A surface made of β-strands and loops poses two chemical problems at once: its nonpolar side chains need covering, and its polar groups need new hydrogen-bond partners when water is displaced. Here that surface belongs to a DUF6916 family protein from Undibacterium, and the binder is a helical miniprotein of 65 residues.

Target sequence: MLTMTLPTHPIFLTCINHIFQVQAAANNPIALKLTSVSELRESPASSPTHPIAHFSLIFESDQQEALPQQIYRFDNPTTGLFDMFIVPIGPDPVSRQMRYQAIFN

Starting binder: QISFEEFEKLIIERYKEQKEKNKNLSDQAKQQMLYSIIYTAAKAFGFDTSDAYSSAKKLFKKLLQ

Modelled complex:
């Protein structure tokens, strides 16, 4: 079985405004655009011997139906395939596109 | 507001449900998923961020054994 690795924070930074194809259900992949990559922040669980960095991603979709909170398979020419958990956080008040958040630590 | 023990039980149940659906997840994906579940739930129930991260570290070690 192939082992996929999650992209790193610097890789996600290069992918802002890029489209990721997301396998939802058995039907159609959904296109999600990466619109935001937060700064790396020190986690409250961090220690001098075990530093932990926190960051988050925001994706947007023009699909009206929200994807449920779960793991999805993402594909992008730069990152390749990876599995990532996302949570719907409601439509953007300006663009009205559904937003999804991924949290890394 | 739910107790911290009830919060942890919900996190464990949610994590196990997702892991059952996605049997070949990498350790990185499992870690990212658990932190997302904990962080999102902590915000929803009003728990402090430092408690959420402490639970994530503790629960991750517990759940990966």
């Amino acid at each position: 079985m192939l082992t996929m690795t999650l992209p790193t924070h610097p890789i996600f930074l290069t992918c802002i405004n890029h489209i990721f194809q997301v396998q939802a259900a058995a039907n159609n992949p959904i296109a999600l655009k990466l619109t935001s990559v937060s700064e790396l922040r020190e986690s409250p669980a961090s220690s001098p011997t075990h530093p932990i960095a926190h960051f988050s991603l925001i994706f947007e979709s023009d699909q009206q139906e929200a994807l449920p909170q779960q793991i999805y398979r993402f594909d992008n020419p730069t990152t390749g395939l990876f599995d990532m958990f996302i949570v719907p956080i409601g439509p953007d008040p300006v663009s009205r596109q559904m937003r999804y958040q991924a949290i890394f630590n | 507001q739910i107790s911290f023990e009830e919060f942890e039980k919900l996190i464990i149940e949610r994590y196990k449900e997702q892991k059952e659906k996605n049997k070949n997840l990498s350790d990185q994906a499992k870690q990212q998923m658990l932190y997302s579940i904990i962080y999102t739930a902590a915000k929803a129930f009003g728990f402090d961020t430092s408690d959420a991260y402490s639970s994530a570290k503790k629960l991750f070690k517990k759940l990966l054994q």

All structures and changes in binding described here are computed, and none has been confirmed by measurement.

Initially, the binder's second helix lies across target Phe85 and Ile103, with its first helix near target Ile71 and its third near target Pro44. Each candidate adds mutations to the parent sequence, the best binder so far, and is compared with it.

## Candidate 1

With p.Gln32Phe, p.Tyr35Gln and p.Tyr39Leu, predicted binding is greatly weakened. In the parent, binder Gln32 hydrogen-bonds to the backbone of target Phe85 and Ile103, which a phenylalanine side chain cannot do. The two tyrosines meet target Asn105, His54 and Ile103. No reliable pose emerges, and any of the three replacements could be responsible.

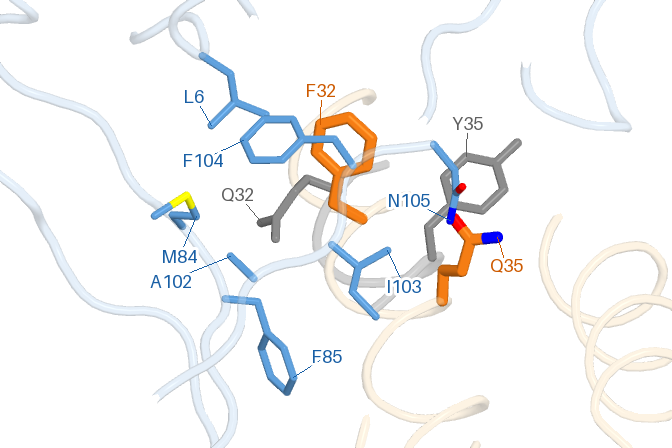
Mutations p.Gln32Phe and p.Tyr35Gln near target Phe85, Ile103 and Asn105, with old side chains gray, new ones orange and target residues blue. These views use one predicted model apiece and draw its polar contacts as dashes; the text counts only contacts that most of the models share.

## Candidate 2

Carrying p.Gln28Pro and p.Ser36Asp, the modelled complex appears far less stable. Proline still touches target Leu6 but loses the hydrogen bond to its backbone. Aspartate keeps serine's bond to the backbone of target Ile103, yet places a charge against that residue and Phe85, where shedding water is probably costly.

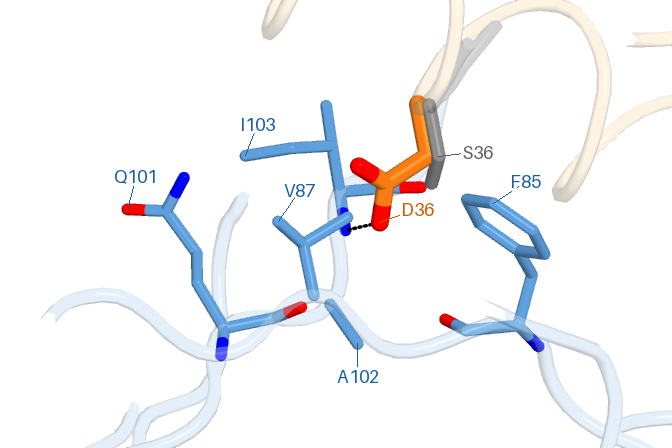
Mutation p.Ser36Asp beside target Phe85, Val87 and Ile103.

## Candidate 3

The predicted affinity of the p.Ala29Leu, p.Gln31Arg variant increases. Alanine hardly reaches the target, whereas leucine settles against target Ile71, Asp83 and Met84. Arginine, replacing a glutamine with no lasting contact, extends to target Ile52 and Asn105 and bonds to the latter's backbone. Either longer side chain may supply the gain, and both enter the parent sequence.

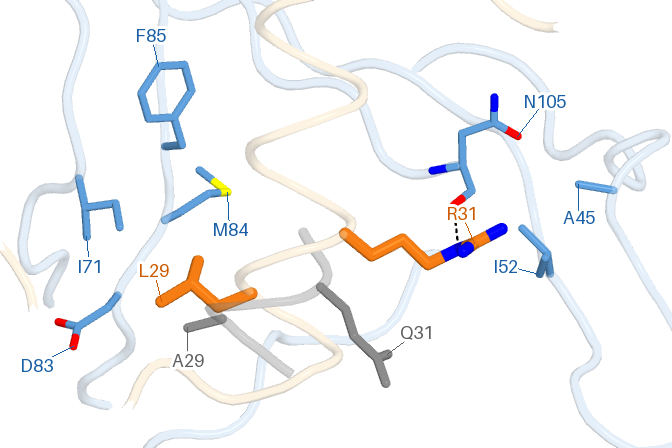
Mutations p.Ala29Leu and p.Gln31Arg with target Ile52, Ile71, Asp83, Met84 and Asn105.

## Candidate 4

For p.Gln28Arg, p.Leu29Phe, p.Ile37Tyr and p.Tyr39Phe, the computed verdict is much weaker binding. The original residues engage target Leu6, Ile71, Phe85 and Ile103, respectively. Larger side chains at binder positions 28, 29 and 37 may crowd the interface, but the complex is too uncertain to show this.

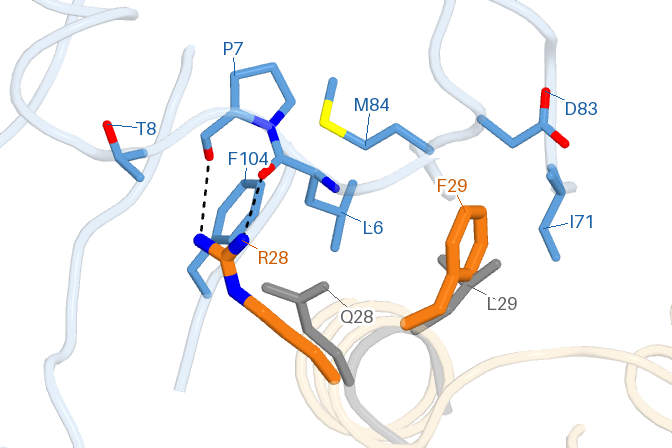
Mutations p.Leu29Phe and p.Gln28Arg near target Leu6, Ile71 and Met84.

## Candidate 5

Once p.Ser36Tyr, p.Tyr53Asn and p.Lys57Asn are introduced, the complex is predicted to be far less stable. No dependable pose is found. Binder Tyr53 and Lys57 only graze the target in the parent, so suspicion falls on position 36, where a bulky ring replaces a serine pressed against target Phe85 and Ile103.

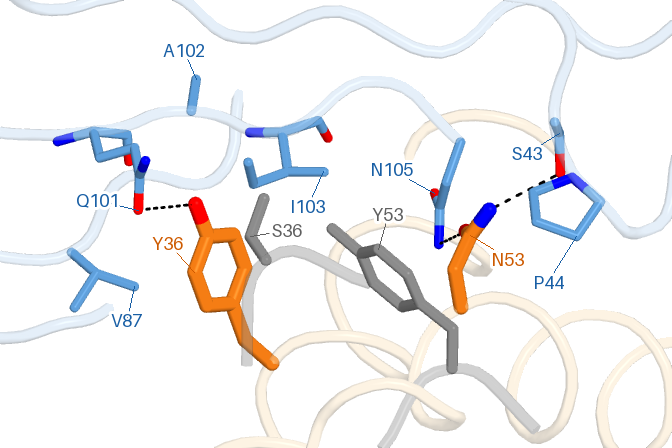
Mutations p.Ser36Tyr and p.Tyr53Asn near target Pro44, Ile103 and Asn105.

## Candidate 6

The p.Arg31Met, p.Ser36Gly variant's expected affinity decreases. Methionine cannot reproduce arginine's hydrogen bond to target Asn105, and glycine loses serine's bond to target Ile103. Both make only glancing contact, and glycine may also loosen the helix.

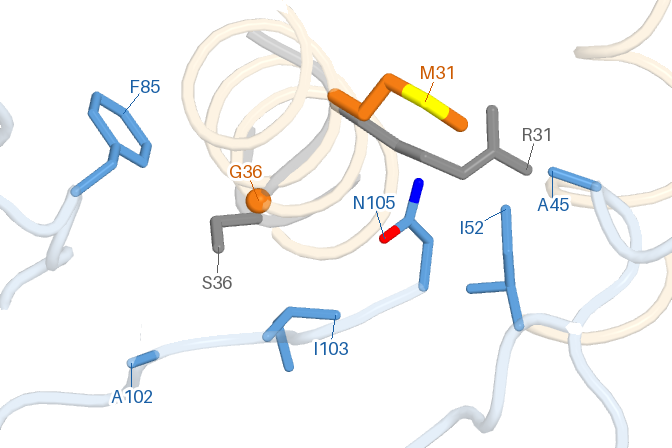
Mutations p.Ser36Gly and p.Arg31Met near target Ile52, Phe85, Ile103 and Asn105.

## Candidate 7

With p.Gln18Leu, p.Leu29Gln and p.Thr40Asp, predicted binding is much weakened. Binder Leu18 gives up a hydrogen bond to the backbone of target Gln69, while Asp40 gains a bond to that residue. Binder Gln29 touches target Leu6 and bonds to the Asp83 backbone, but abandons Ile71 and Met84. New polar contacts may be poor compensation for that nonpolar fit, though binder Arg31 also loses its bond to target Asn105.

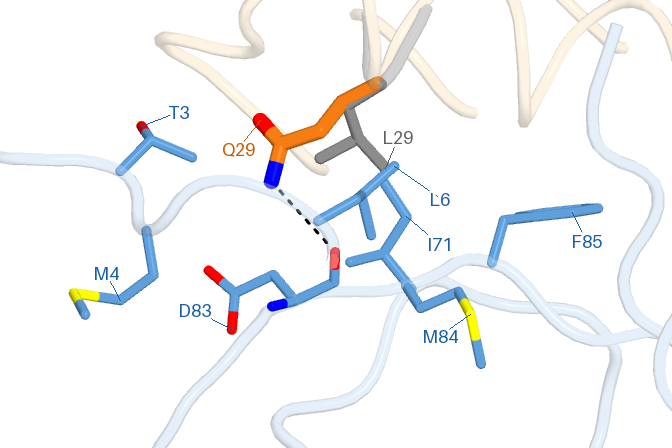
Mutation p.Leu29Gln among target Leu6, Ile71, Asp83 and Met84.

## Candidate 8

Carrying p.Lys21Leu, p.Gln32Ile and p.Tyr35Asn, the modelled complex appears much less stable. Binder position 21 has little contact either way, and Asn35 bonds to the backbone of target Asn105. Isoleucine, however, loses the hold of binder Gln32 on target Leu6 and Phe85, including the backbone bond. Binder Gln28 and Arg31 lose their bonds too, suggesting that Gln32 helps seat the helix.

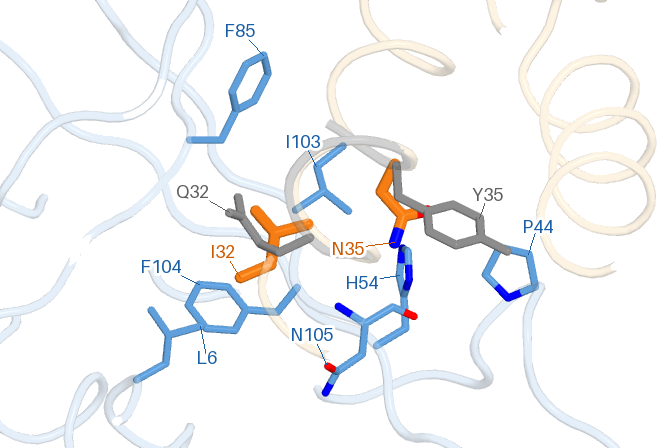
Mutations p.Gln32Ile and p.Tyr35Asn with target Leu6, Phe85, Phe104 and Asn105.

## Candidate 9

The predicted affinity of the p.Gln18Leu, p.Ser50Asp variant is roughly maintained. Leucine keeps contact with target Phe85 but loses Gln69 and Gln70, while binder Asn22 picks up a bond to target Gln70. Aspartate newly touches target Pro44. This tolerance suggests that position 18 is not the main problem in candidate 7. The parent stands.

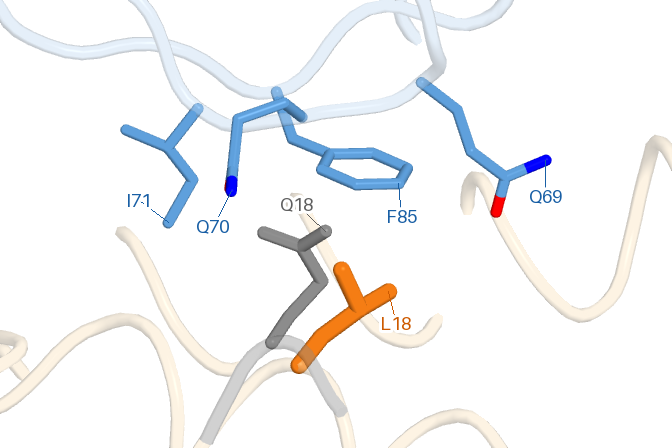
Mutation p.Gln18Leu beside target Gln69, Gln70 and Phe85.

## Candidate 10

For p.Ser36Thr, p.Tyr39Phe and p.Ser54Glu, the computed verdict is improved binding. Threonine retains the hydrogen bond to the backbone of target Ile103 and, with its extra methyl group, reaches target Val87. Phenylalanine stays against target Ile103 but leaves Gln101, and binder Glu54 has no persistent partner. Binder Arg31 loses its contacts. Threonine is a plausible but unproven source of the gain, and all three mutations are carried forward.

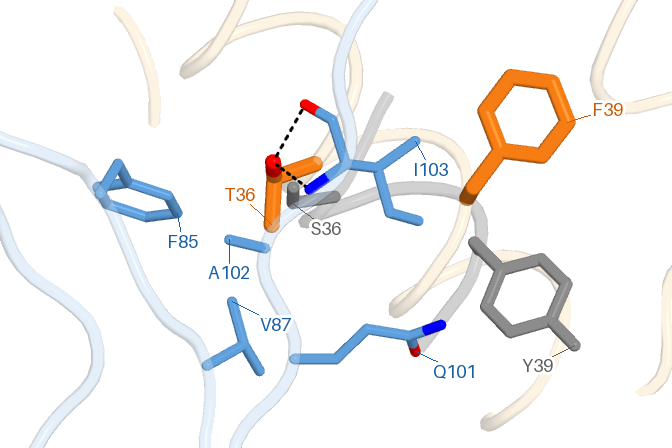
Mutations p.Ser36Thr and p.Tyr39Phe against target Phe85, Val87 and Ile103.

## Candidate 11

With p.Thr36Leu and p.Lys57Tyr, the complex is predicted to be far less stable. Tyrosine meets target Ala45 as lysine does. Leucine spreads to target Gln101, Ala102 and Ile103, but lacks the hydroxyl that bonds to the backbone. Binder Gln18 and Gln28 also lose bonds to target Ile71 and Leu6, as though the extra bulk shifts the binder.

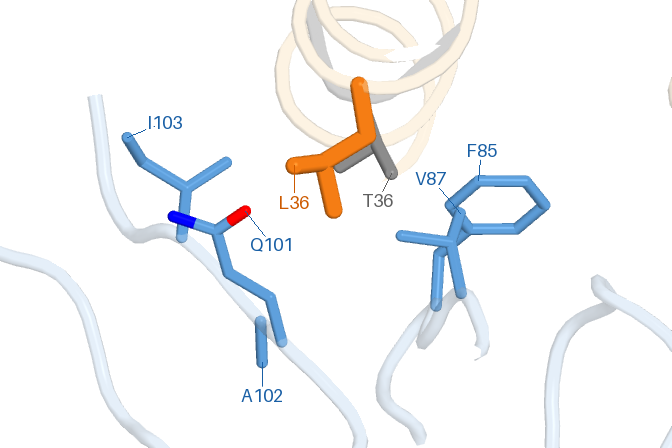
Mutation p.Thr36Leu near target Phe85, Val87 and Ile103, with the old binder laid onto the new pose.

## Candidate 12

The p.Arg14Phe, p.Leu29Arg variant's expected affinity falls steeply. Phenylalanine keeps contact with target Gln69 and adds Phe85, but neighboring binder Gln18 loses its backbone bonds. Arginine bonds to the backbone of target Met4 and Asp83 while leaving Ile71 and Met84. As in candidate 7, a polar residue seems ill suited to binder position 29.

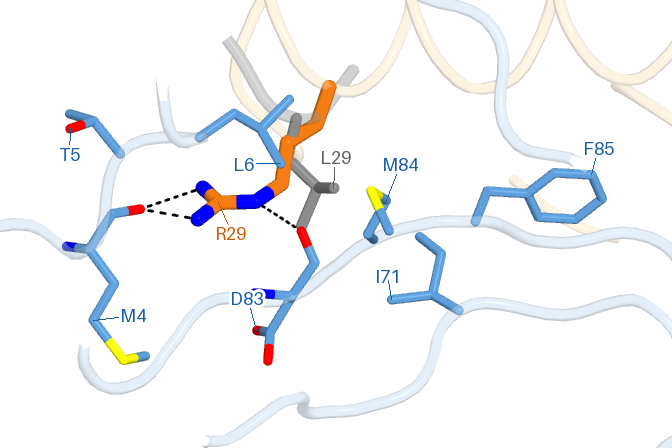
Mutation p.Leu29Arg among target Met4, Ile71, Asp83 and Met84.

## Candidate 13

With p.Phe4Ile, p.Thr40Asp, p.Lys43Arg and p.Phe60Glu, predicted binding improves. Unlike lysine, binder Arg43 engages the target, lying against Ile89 and hydrogen-bonding to Gln101. Binder Asp40 keeps target Val87 but releases Gln101, and may help orient the arginine one helical turn away. Binder Ile4 and Glu60 make no stable contact, while Arg31 regains target Asn105. Individual contributions are unresolved, and all four mutations join the parent sequence.

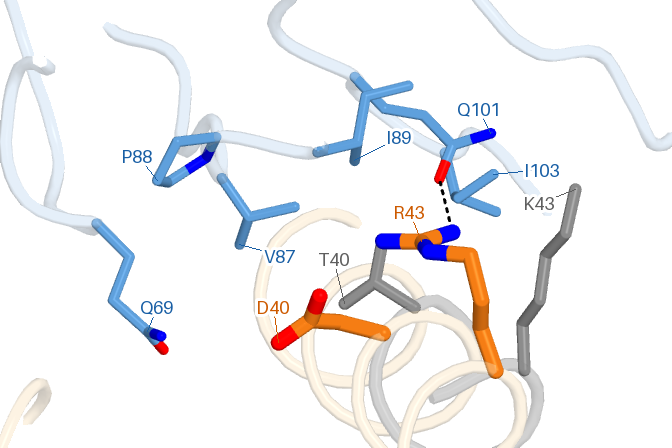
Mutations p.Thr40Asp and p.Lys43Arg beside target Val87, Ile89 and Gln101.

## Candidate 14

Carrying p.Gln18Leu and p.Arg31Lys, the modelled complex appears about as stable as the parent's. Lysine preserves the bond to the backbone of target Asn105. Leucine again forfeits the bond to target Gln69, but binder Arg14 and Asn22 bond to target Gln69 and Gln70, perhaps compensating. Neither mutation is adopted.

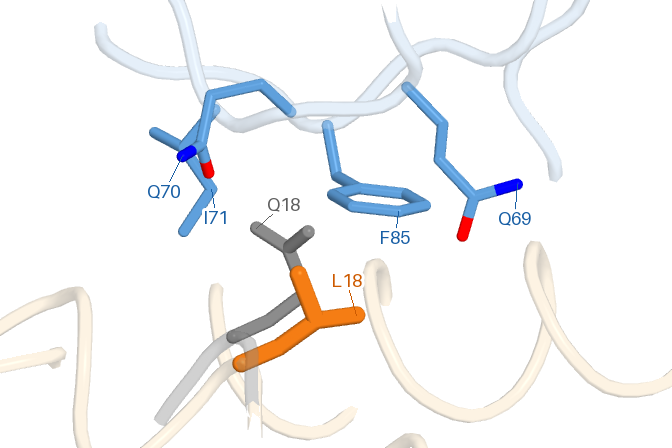
Mutation p.Gln18Leu near target Gln69, Ile71 and Phe85.

## Candidate 15

The predicted affinity of the p.Leu29Met, p.Asp40Ser variant decreases. Methionine keeps leucine's partners and adds target Leu6, so its contacts do not explain the decline. Serine bonds to target Gln101, while binder Arg43 loses that bond and lies near target Arg99. Removing the acid may leave these like charges less well balanced. Binder Arg31 and Tyr53 also lose bonds to target Asn105.

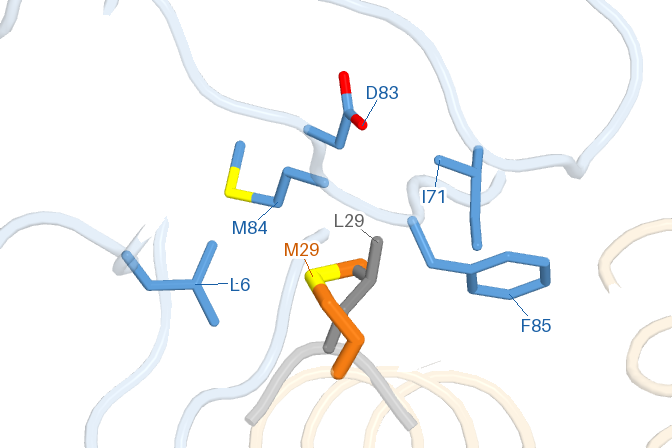
Mutation p.Leu29Met among target Leu6, Ile71, Asp83 and Met84.

## Candidate 16

For p.Ile37Ala and p.Arg43Leu, the computed verdict is greatly weakened binding. Alanine still touches target Phe85 but offers less nonpolar surface. Leucine retains neither arginine's contact with target Ile89 nor its bond to Gln101. Both losses may matter.

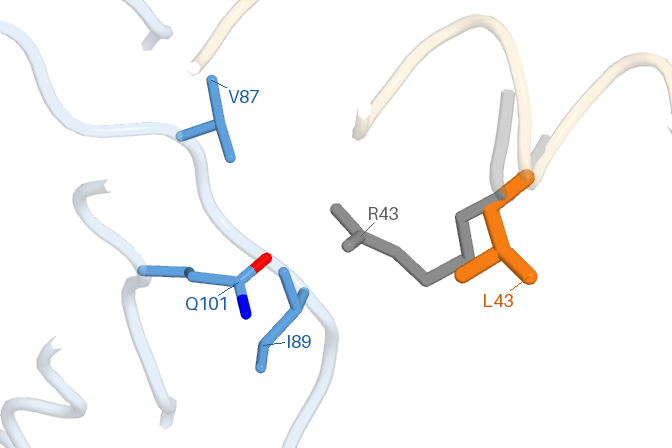
Mutation p.Arg43Leu near target Val87, Ile89 and Gln101.

## What the target asks of a binder

The best design is candidate 13, which also carries the mutations of candidates 3 and 10. Its interface is modelled with confidence, and its predicted binding is far better than that of the starting binder.

Final binder: QISIEEFEKLIIERYKEQKEKNKNLSDQLKRQMLYTIIFDAARAFGFDTSDAYESAKKLEKKLLQ

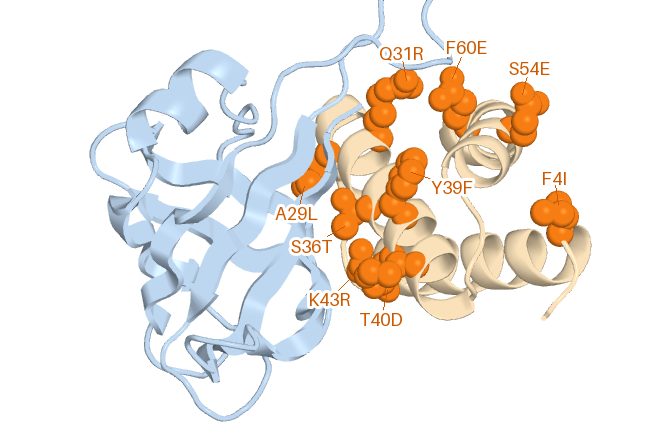
The final complex, with the target pale blue, the binder pale orange and side chains that differ from the start as orange spheres.

The predictions favor a helix that covers the nonpolar patch of target Ile71, Phe85, Val87 and Ile103 while hydrogen-bonding to the backbone. Binder Leu29, Met33, Ile37 and an aromatic residue at 39 provide the cover. Binder Gln28, Gln32 and Thr36 bond to target Leu6, Phe85 and Ile103, respectively. At the margins, the models favor arginine or lysine at binder position 31 for target Asn105, and Arg43, accompanied by Asp40, for target Ile89 and Gln101. Binder Tyr35 and Tyr53 also meet target Asn105, while position 18 accepts glutamine or leucine.

The predictions argue against polar or aromatic residues at binder position 29, nonpolar replacements for Gln32, shortening Arg43, and bulk, charge or glycine at position 36. Because every candidate combines mutations, these preferences remain inferences. The recurring theme is a side chain that fits its space and preserves the existing hydrogen bonds, since extra contacts alone do not ensure better predicted binding.